User: How does an antibody grip a small patch of serines, cysteines, histidines and glutamates, where so much of the surface is polar? The target is an HMA domain-containing protein from the FCB group, and the binder is an Fv.

Target: MSRHTETFTIEGMSCSHCVHAVRQALAGIEGVDVESVEIGSATVHYDDARASRDALVAAIEEEGYRVSNGA

Starting Fv: VH: QVQLQESGPGLVKPSETLSLTCTVSGGSISNDDLSWIRQPPGKGLEWIGYIYQGRYTGYNPSLKSRVTISVDTAKNQFSLNLNSVTAADTAVYYCARDGEVELKNGLTFDGMDVWGQGTPVTVSS VL: DIVMTQSPLSLPVTPGEPASMSCRSSQSHVSSSSNRYLDWYLQKPGQSPQLLIYLVSNRFSGVSDRFSGSGSGTNFTLKISRVEAEDVGVYYCMQSDRGLYTFGPGTKVDIK

This is the structural model for those sequences.
């Protein structure tokens, strides 16, 4: 069981509601602790036994944004 | 308590630029989500655009080609410029702030929770 | 573009009785999956709009518990459990979607 810290670079965020949509989408994933969400980025802590990077990326992109940093 | 007040000329000639300013008191605009909204006589509300964190803007697509929203952080003001006005731009113009609130599941928005008094603008020859 | 409609456009009410009005958004190809920003605003005669309900169902601070909001998908409702004379005005719903804000046309509430 490992705890990870990831900072995502996110394109398409320009509004306050955009920031809160991404924060809520990430916070809704079990095992994810959202440290921060700002225009263009999100930083999270997660347990790889409970969440995956691919699931986090999918949650952000389902809100209509694009994660641009591949790893 | 945050308060907003619109100011600017009440009469603008057709084809000219409408320029309005909103003064924010009781808070700082550097981190706020601030909007302009208008209401033509006897009609409903129409959102014009926002400025967020003093730099990120979004505009109503029907107005986007004519609208600019900007800030002056030193004066704690944000402004609306609407180019090439016609009689259809006659309205009461409001500024508003979209506020933040903490709920059980985290920080979110509580909508446009502070509004200015509104300033009437007439576009007439 | 989102189109918002409200029904009825005119709502005569009797003080002491309940009232209900609705707001419907058009389908959008761009939506927040977990956060439908749907607000309700009241504009009393001669005043600026004031926030009543945010995020579909949350009352803004200081708003009477006589007001309640509900809904999901594209259909939303504002209810007043007991109408008072001070509730007269125009009620607007507003939806935000990825930084675009759209007001409905309003429901005008008047005393019969």
């Amino acid at each position: 069981m490992s705890r990870h810290t990831e900072t995502f670079t996110i394109e398409g965020m320009s509004c306050s509601h955009c920031v809160h949509a991404v924060r809520q989408a990430l916070a809704g994933i079990e095992g994810v602790d959202v440290e921060s969400v700002e225009i263009g980025s999100a930083t999270v802590h997660y347990d790889d036994a409970r969440a995956s990077r691919d699931a986090l990326v999918a949650a952000i992109e389902e809100e209509g944004y694009r994660v641009s940093n591949g790893a | 308590q945050v308060q907003l007040q619109e100011s600017g000329p009440g009469l603008v000639k057709p084809s000219e630029t409408l320029s309005l300013t909103c003064t924010v008191s009781g808070g700082s605009i550097s981190n706020d989500d601030l909007s302009w909204i208008r209401q033509p006589p006897g009609k409903g509300l129409e959102w014009i655009g926002y400025i967020y964190q003093g730099r990120y803007t979004g505009y109503n697509p029907s107005l986007k080609s004519r609208v600019t929203i900007s800030v002056d952080t030193a004066k704690n003001q944000f402004s609306l410029n609407l180019n090439s006005v016609t009689a259809a731009d006659t309205a009461v113009y409001y500024c508003a702030r979209d506020g933040e609130v903490e709920l059980k599941n985290g920080l979110t928005f509580d909508g446009m929770d502070v509004w200015g008094q509104g300033t009437p603008v007439t576009v007439s020859s | 573009d989102i189109v918002m409609t409200q029904s009825p456009l005119s709502l005569p009410v009797t003080p002491g009785e309940p009232a209900s009005m609705s707001c419907r958004s058009s389908q959008s190809h761009v939506s927040s999956s977990s956060n439908r920003y749907l607000d309700w605003y009241l504009q009393k005669p001669g005043q600026s709009p004031q926030l009543l309900i945010y995020l579909v169902s949350n009352r803004f601070s200081g708003v009477s518990d006589r007001f309640s909001g509900s809904g999901s998908g594209t259909n939303f409702t504002l209810k007043i459990s007991r109408v008072e004379a001070e509730d007269v005005g125009v009620y607007y719903c507003m939806q935000s979607d990825r930084g675009l804000y759209t007001f409905g046309p309003g429901t005008k509430v008047d005393i019969k």

Model: It has to replace the water around those groups with suitable partners while fitting closely against them. The site spans the target's Ser14 and Cys15, a helix bearing Ser16, His17 and His20, and nearby Ile39 and Glu63. All structures and binding outcomes here are computed from models, not measured.

Numbering runs sequentially along each chain, and residues without a heavy-chain or light-chain label are the target's. Each variant is compared with the baseline, the best design so far.

User: Is light-chain Tyr101Met predicted to bind more strongly than the starting design?

Model: No, about equally. This CDR-L3 tyrosine rests against His17, whereas methionine only grazes it. A new heavy-chain Asn105 backbone hydrogen bond to Gln24 may offset the loss. The baseline stays.

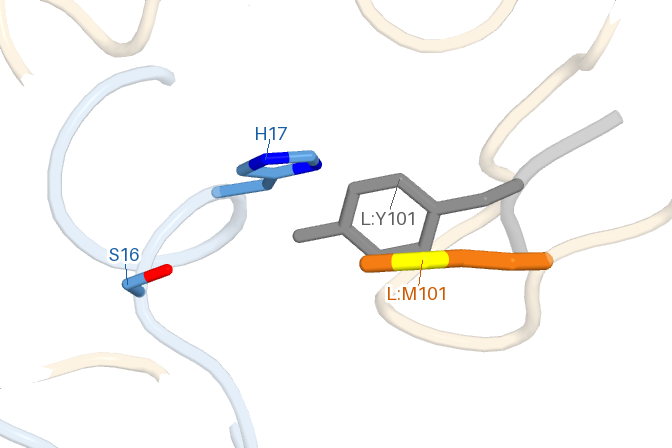
Light-chain Tyr101Met near Ser16 and His17, with the old side chain gray, the new one orange and target residues blue. Dashes in these pictures mark polar contacts in a single prediction; only those that persist from model to model count as bonds in the text.

User: Evaluate the effect of heavy-chain Phe109Lys/light-chain Ser96Ile on affinity.

Model: Predicted affinity increases. In CDR-H3, lysine keeps phenylalanine's contacts with Ser16, His17 and His20 and adds a hydrogen bond to Ser16. In CDR-L3, isoleucine gives up serine's hydrogen bond to His17 but still lies against it. Lysine's long stem and polar tip plausibly suit this surface, though either swap could drive the gain. Both enter the baseline.

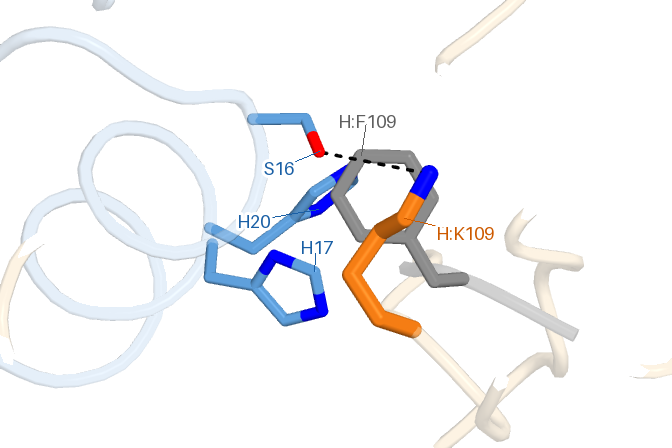
Heavy-chain Phe109Lys beside Ser16, His17 and His20.

User: What happens to binding with heavy-chain Tyr52Leu/Thr108Ala?

Model: It is predicted to fall sharply, and the model cannot place the variant reliably. The CDR-H2 tyrosine covers Cys15, Ser16 and Ile39, while the CDR-H3 threonine only brushes His20 and Gln24. Losing the broad ring is the likelier cause, but the swaps are not separated. Neither is kept.

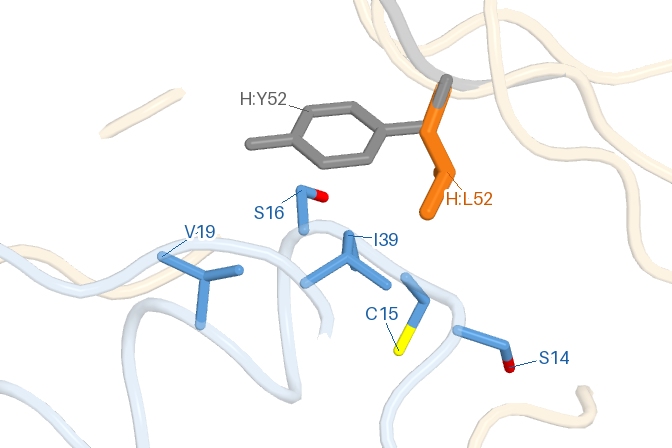
Heavy-chain Tyr52Leu laid onto the earlier pose, near Cys15, Ser16 and Ile39.

User: Rate heavy-chain Asp33Gln: helps, hurts, or neutral?

Model: It helps predicted binding. The CDR-H1 aspartate hydrogen-bonds to Ser16. Glutamine bonds to both that residue's side chain and its backbone, and nestles against Cys15 and Ser16. Its extra reach and its amide, which can donate as well as accept, probably explain the gain. It joins the baseline.

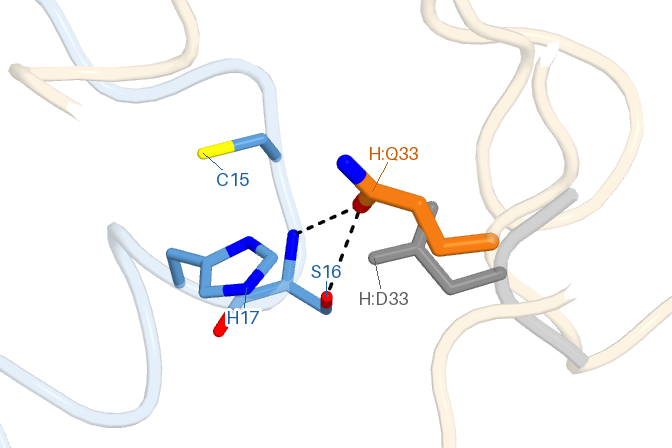
Heavy-chain Asp33Gln beside Cys15, Ser16 and His17.

User: Does heavy-chain Tyr52Lys/light-chain Arg98Asp compromise binding relative to the baseline?

Model: Yes, severely in the prediction, with no dependable pose. The swaps remove the ring over Cys15, Ser16 and Ile39, along with a CDR-L3 arginine lying against Gly64 and Tyr65. A flexible lysine may cover that first patch poorly, and a short aspartate may miss the second. Both are dropped.

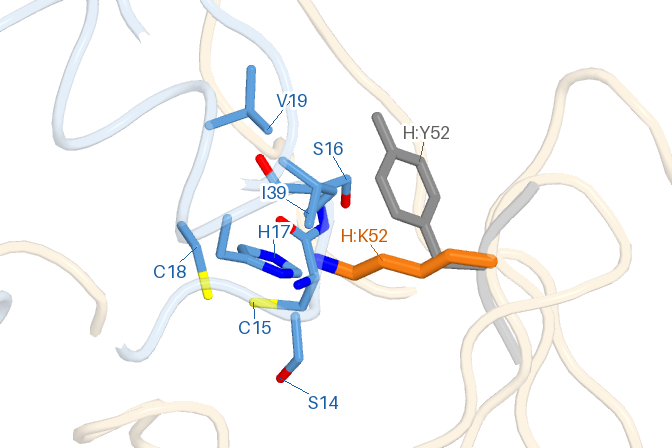
Heavy-chain Tyr52Lys laid onto the earlier pose, near Cys15, Ser16 and Ile39.

User: Is light-chain Arg36Glu/Gly99Gln a stronger binder than the baseline?

Model: No, it is predicted to be weaker. The CDR-L1 arginine forms a salt bridge with Glu63, while the like-charged glutamate finds no lasting partner. In CDR-L3, glycine skims Cys15 and Cys18, and glutamine adds only glancing contact with Gly12 and Ser14. Heavy-chain Lys109 also loses Ser16. The charge reversal is a plausible cause, and neither swap is kept.

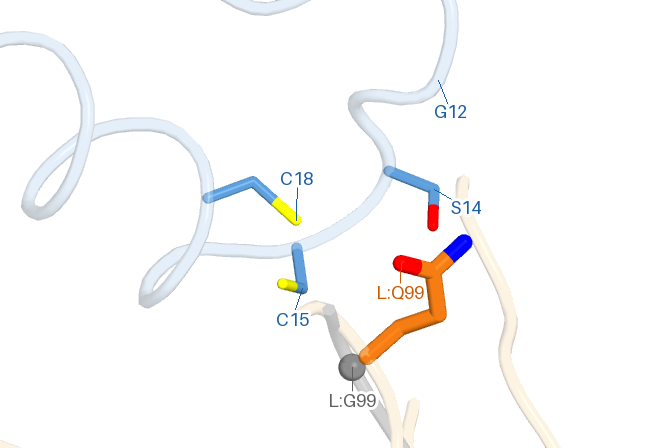
Light-chain Gly99Gln near Gly12, Ser14, Cys15 and Cys18.

User: How does heavy-chain Tyr56Ile/light-chain Ser33Asn affect affinity?

Model: Predicted affinity decreases. In CDR-H2, isoleucine retains tyrosine's contact with Ile39 and adds Ser14. In CDR-L1, asparagine retains serine's hydrogen bond to Glu63 and sits more snugly against it. Heavy-chain Gln33 loses some contact with Ser16, but the contacts do not clearly explain the decline. The baseline stands.

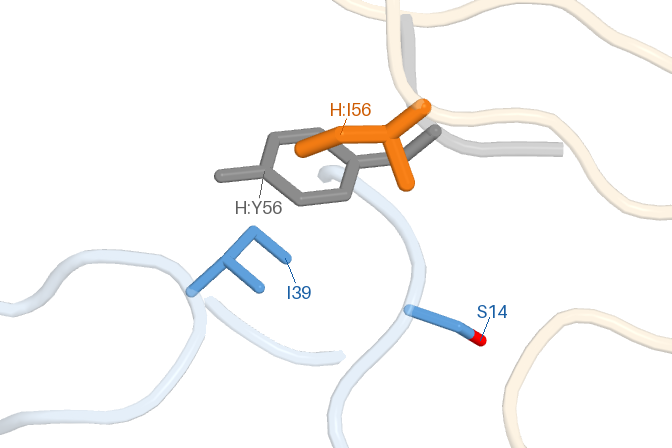
Heavy-chain Tyr56Ile beside Ser14 and Ile39.

User: What happens to binding with heavy-chain Gln53Leu/light-chain Ser31Gly?

Model: It likely goes up, according to the model. Neither residue at heavy-chain 53, in CDR-H2, holds a steady contact with the target. In CDR-L1, serine's hydrogen bond to the Glu63 backbone gives way to a bond between the glycine and Glu62 backbones. Light-chain Ser32 gains hydrogen bonds to Glu63, and light-chain Asn35 to the Ala21 backbone, although heavy-chain Glu100 loses its bond to His20.

Glycine may let the loop settle closer, but its share of the gain is not isolated. Both swaps enter the baseline.

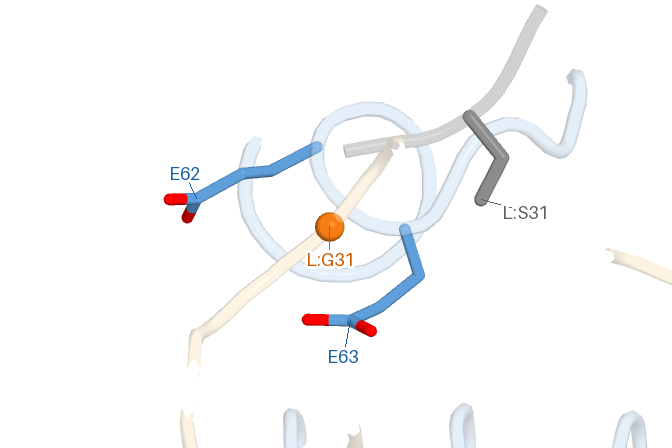
Light-chain Ser31Gly near Glu62 and Glu63, with the old binder laid onto the new pose.

User: Does light-chain Tyr37Lys help, hurt, or make no difference?

Model: It hurts predicted binding. This CDR-L1 tyrosine lies against His17 and His20, and hydrogen-bonds to His20 and the backbones of His17 and Ala21. Lysine keeps only contact with His17, suggesting that a thin, flexible chain cannot stand in for the ring. Tyrosine stays.

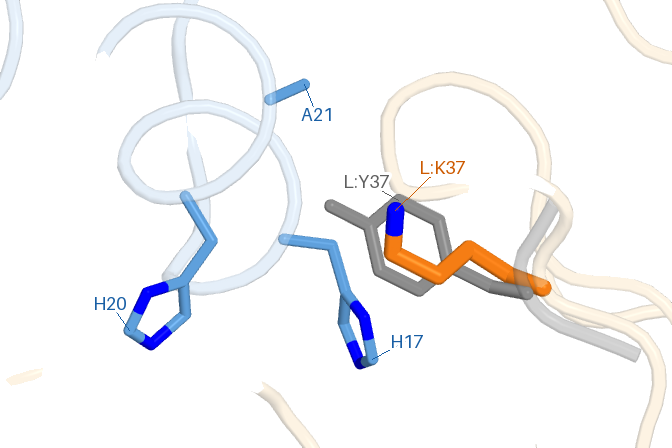
Light-chain Tyr37Lys beside His17, His20 and Ala21.

User: Does heavy-chain Tyr50Arg/light-chain Tyr37Phe compromise binding?

Model: No, it roughly matches the baseline in the prediction. In CDR-H2, arginine reproduces tyrosine's hydrogen bonds to Ser14 and its contact with Ser14 and Cys15. Phenylalanine loses the light-chain tyrosine's hydrogen bonds but still meets both histidines. The ring may therefore matter more than its hydroxyl, unless arginine masks a cost. The baseline is unchanged.

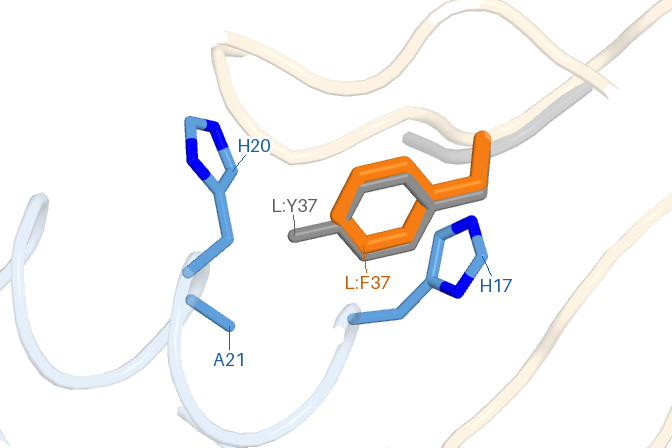
Light-chain Tyr37Phe beside His17, His20 and Ala21.

User: Is heavy-chain Lys109Phe/light-chain Ile96Ser stronger than the baseline?

Model: No, it is predicted to be far weaker. This restores both starting residues. Phenylalanine loses lysine's hydrogen bond to Ser16 and its contact with His20, while serine trades isoleucine's nonpolar contact with His17 for a hydrogen bond. The result supports keeping lysine and isoleucine, without showing which matters more.

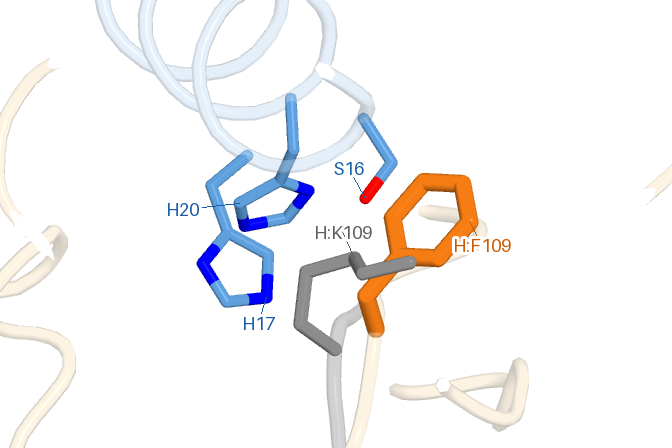
Heavy-chain Lys109Phe beside Ser16, His17 and His20.

User: Evaluate light-chain Tyr101Met on the present baseline.

Model: It has no discernible effect on predicted affinity. Here tyrosine and methionine both merely graze His17, so there seems little to lose or gain. Tyrosine remains.

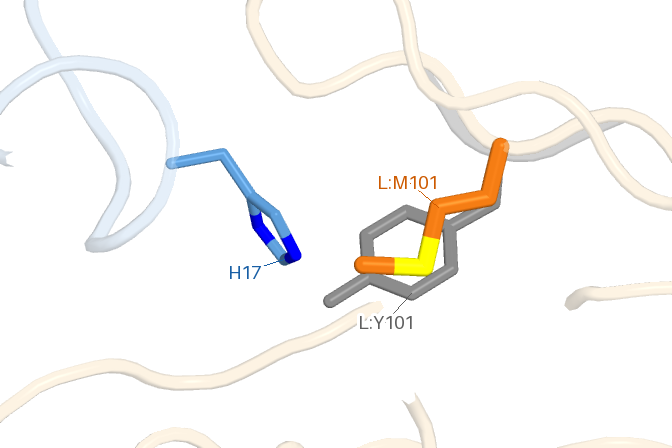
Light-chain Tyr101Met near His17.

User: What happens to binding with heavy-chain Tyr52Leu/light-chain Tyr37Val?

Model: It is expected to drop steeply, and no trustworthy pose emerges. Smaller aliphatic side chains replace both the ring over Cys15, Ser16 and Ile39 and the ring against His17 and His20, probably leaving those surfaces poorly covered. Every variant lacking heavy-chain Tyr52 fares this badly, though each carries a second swap. Both tyrosines stay.

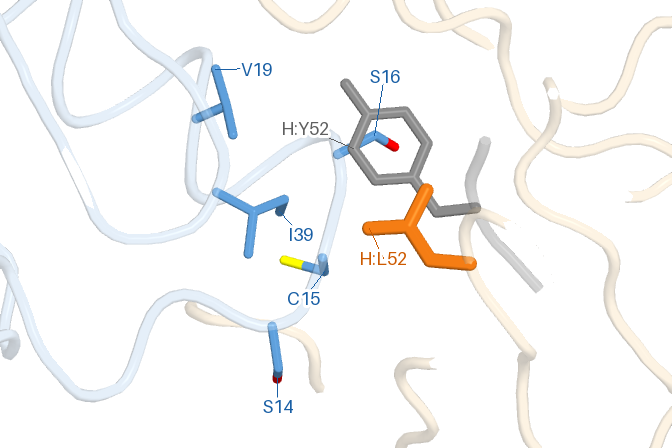
Heavy-chain Tyr52Leu near Cys15, Ser16 and Ile39.

User: Rate heavy-chain Tyr56Val/light-chain Gly99Asp: helps, hurts, or neutral?

Model: It hurts predicted binding greatly. Valine touches Ser14 but loses tyrosine's contact with Ile39. Aspartate hydrogen-bonds to Ser14 and presses against Ser14 and Cys15, where glycine only skims Cys15. Light-chain Tyr37 also loses its bond to His20. Uncovering Ile39 or crowding a charge beside the cysteine could outweigh the new contacts. Neither swap is kept.

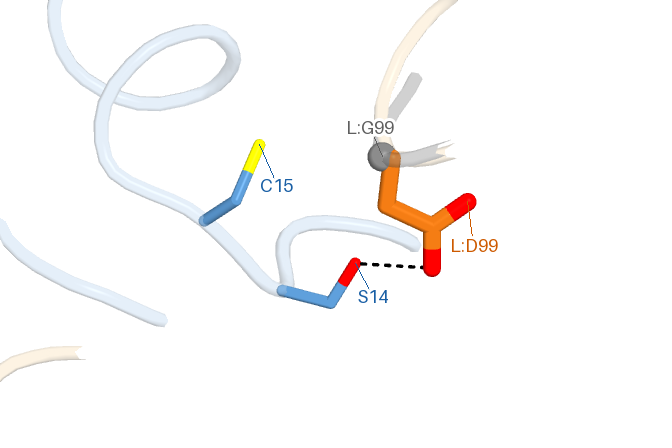
Light-chain Gly99Asp beside Ser14 and Cys15.

User: Does light-chain Tyr37Thr compromise binding?

Model: Yes, predicted binding weakens. Threonine hardly reaches His17 and loses the contacts with His20 and Ala21. It has a hydroxyl, but apparently lacks the length and flat face to span the histidines. Tyrosine is retained.

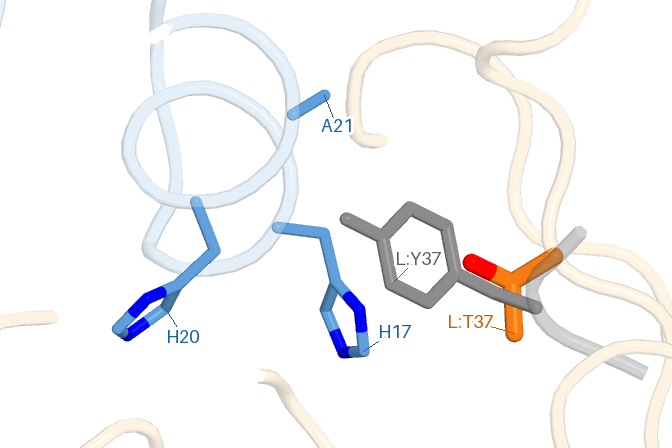
Light-chain Tyr37Thr near His17, His20 and Ala21.

User: Is light-chain Gly31Arg a stronger binder than the baseline?

Model: No, it is modelled as weaker. Arginine leans against Glu63 without forming a salt bridge, and glycine's backbone bond to Glu62 disappears. Light-chain Ser32 loses its backbone bond to Glu63, and heavy-chain Asp98 loses hold of His17. Close backbone approach seems more useful here than an opposite charge, so glycine stays.

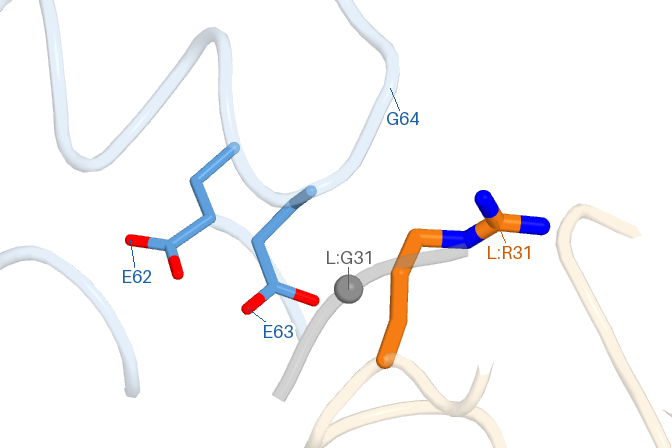
Light-chain Gly31Arg beside Glu62, Glu63 and Gly64.

User: Evaluate the effect of light-chain Gly31Asp/Ser32Pro on affinity.

Model: Predicted affinity decreases sharply, and the model finds no convincing placement. In the baseline, glycine bonds to the Glu62 backbone, and serine bonds to Glu63 through both backbone and side chain. Aspartate brings a negative charge toward the glutamates, while proline has neither a backbone NH nor a hydroxyl and stiffens the loop. Either could disrupt the fit, and neither is kept.

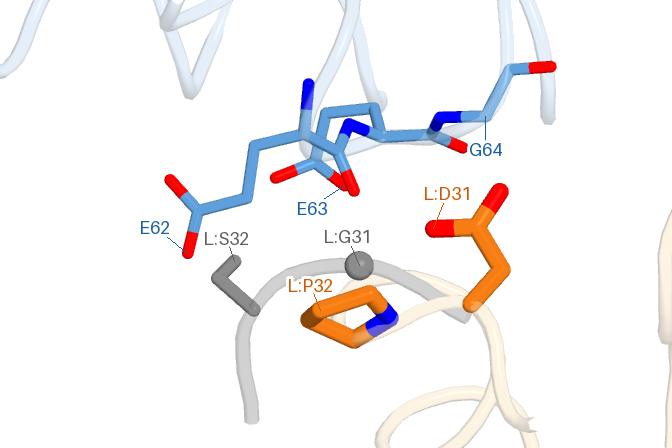
Light-chain Gly31Asp/Ser32Pro laid onto the earlier pose, near Glu62, Glu63 and Gly64.

User: Which design comes out best overall?

Model: The one carrying heavy-chain Asp33Gln/Gln53Leu/Phe109Lys and light-chain Ser31Gly/Ser96Ile. It is predicted to bind far better than the start, with moderate confidence in the modelled interface.

Final Fv: VH: QVQLQESGPGLVKPSETLSLTCTVSGGSISNDQLSWIRQPPGKGLEWIGYIYLGRYTGYNPSLKSRVTISVDTAKNQFSLNLNSVTAADTAVYYCARDGEVELKNGLTKDGMDVWGQGTPVTVSS VL: DIVMTQSPLSLPVTPGEPASMSCRSSQSHVGSSSNRYLDWYLQKPGQSPQLLIYLVSNRFSGVSDRFSGSGSGTNFTLKISRVEAEDVGVYYCMQIDRGLYTFGPGTKVDIK

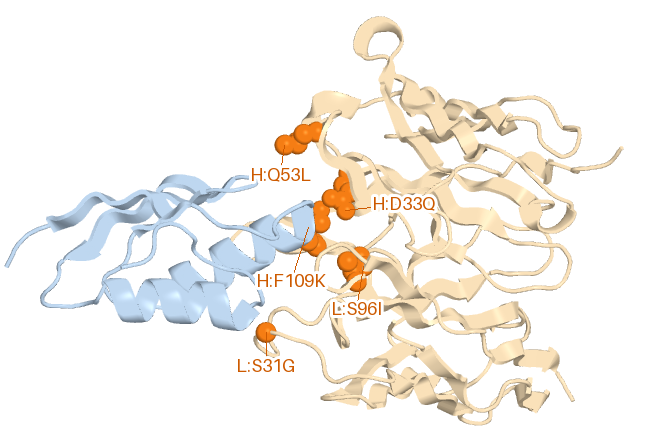
The final complex, with the target pale blue, the binder pale orange and side chains that differ from the start as orange spheres.

User: What does this target want from a binder?

Model: Around Cys15, Ser16 and His17, the predictions favor long side chains that combine close contact with hydrogen bonding. Heavy-chain Gln33 is the clearest case, and heavy-chain Lys109 is supported together with nonpolar light-chain Ile96. Heavy-chain Asp98 also bonds to His17, and heavy-chain Tyr50 to Ser14, where arginine may serve too.

They also favor aromatic cover, with light-chain Tyr37, or possibly phenylalanine, across His17 and His20. Heavy-chain Tyr52 and Tyr56 appear worth keeping against Ile39, although that evidence comes from paired swaps. Beside Glu62 and Glu63, the preference is for light-chain Gly31 and a hydrogen-bonding light-chain Ser32, while light-chain 101 tolerates tyrosine or methionine.

The predictions argue against replacing those rings with aliphatic or small polar side chains, or putting bulk at light-chain 31. More tentatively, they discourage enlarging light-chain Gly99, placing proline at light-chain 32, and introducing acidic residues at light-chain 31, 36 or 98, near the target's glutamates.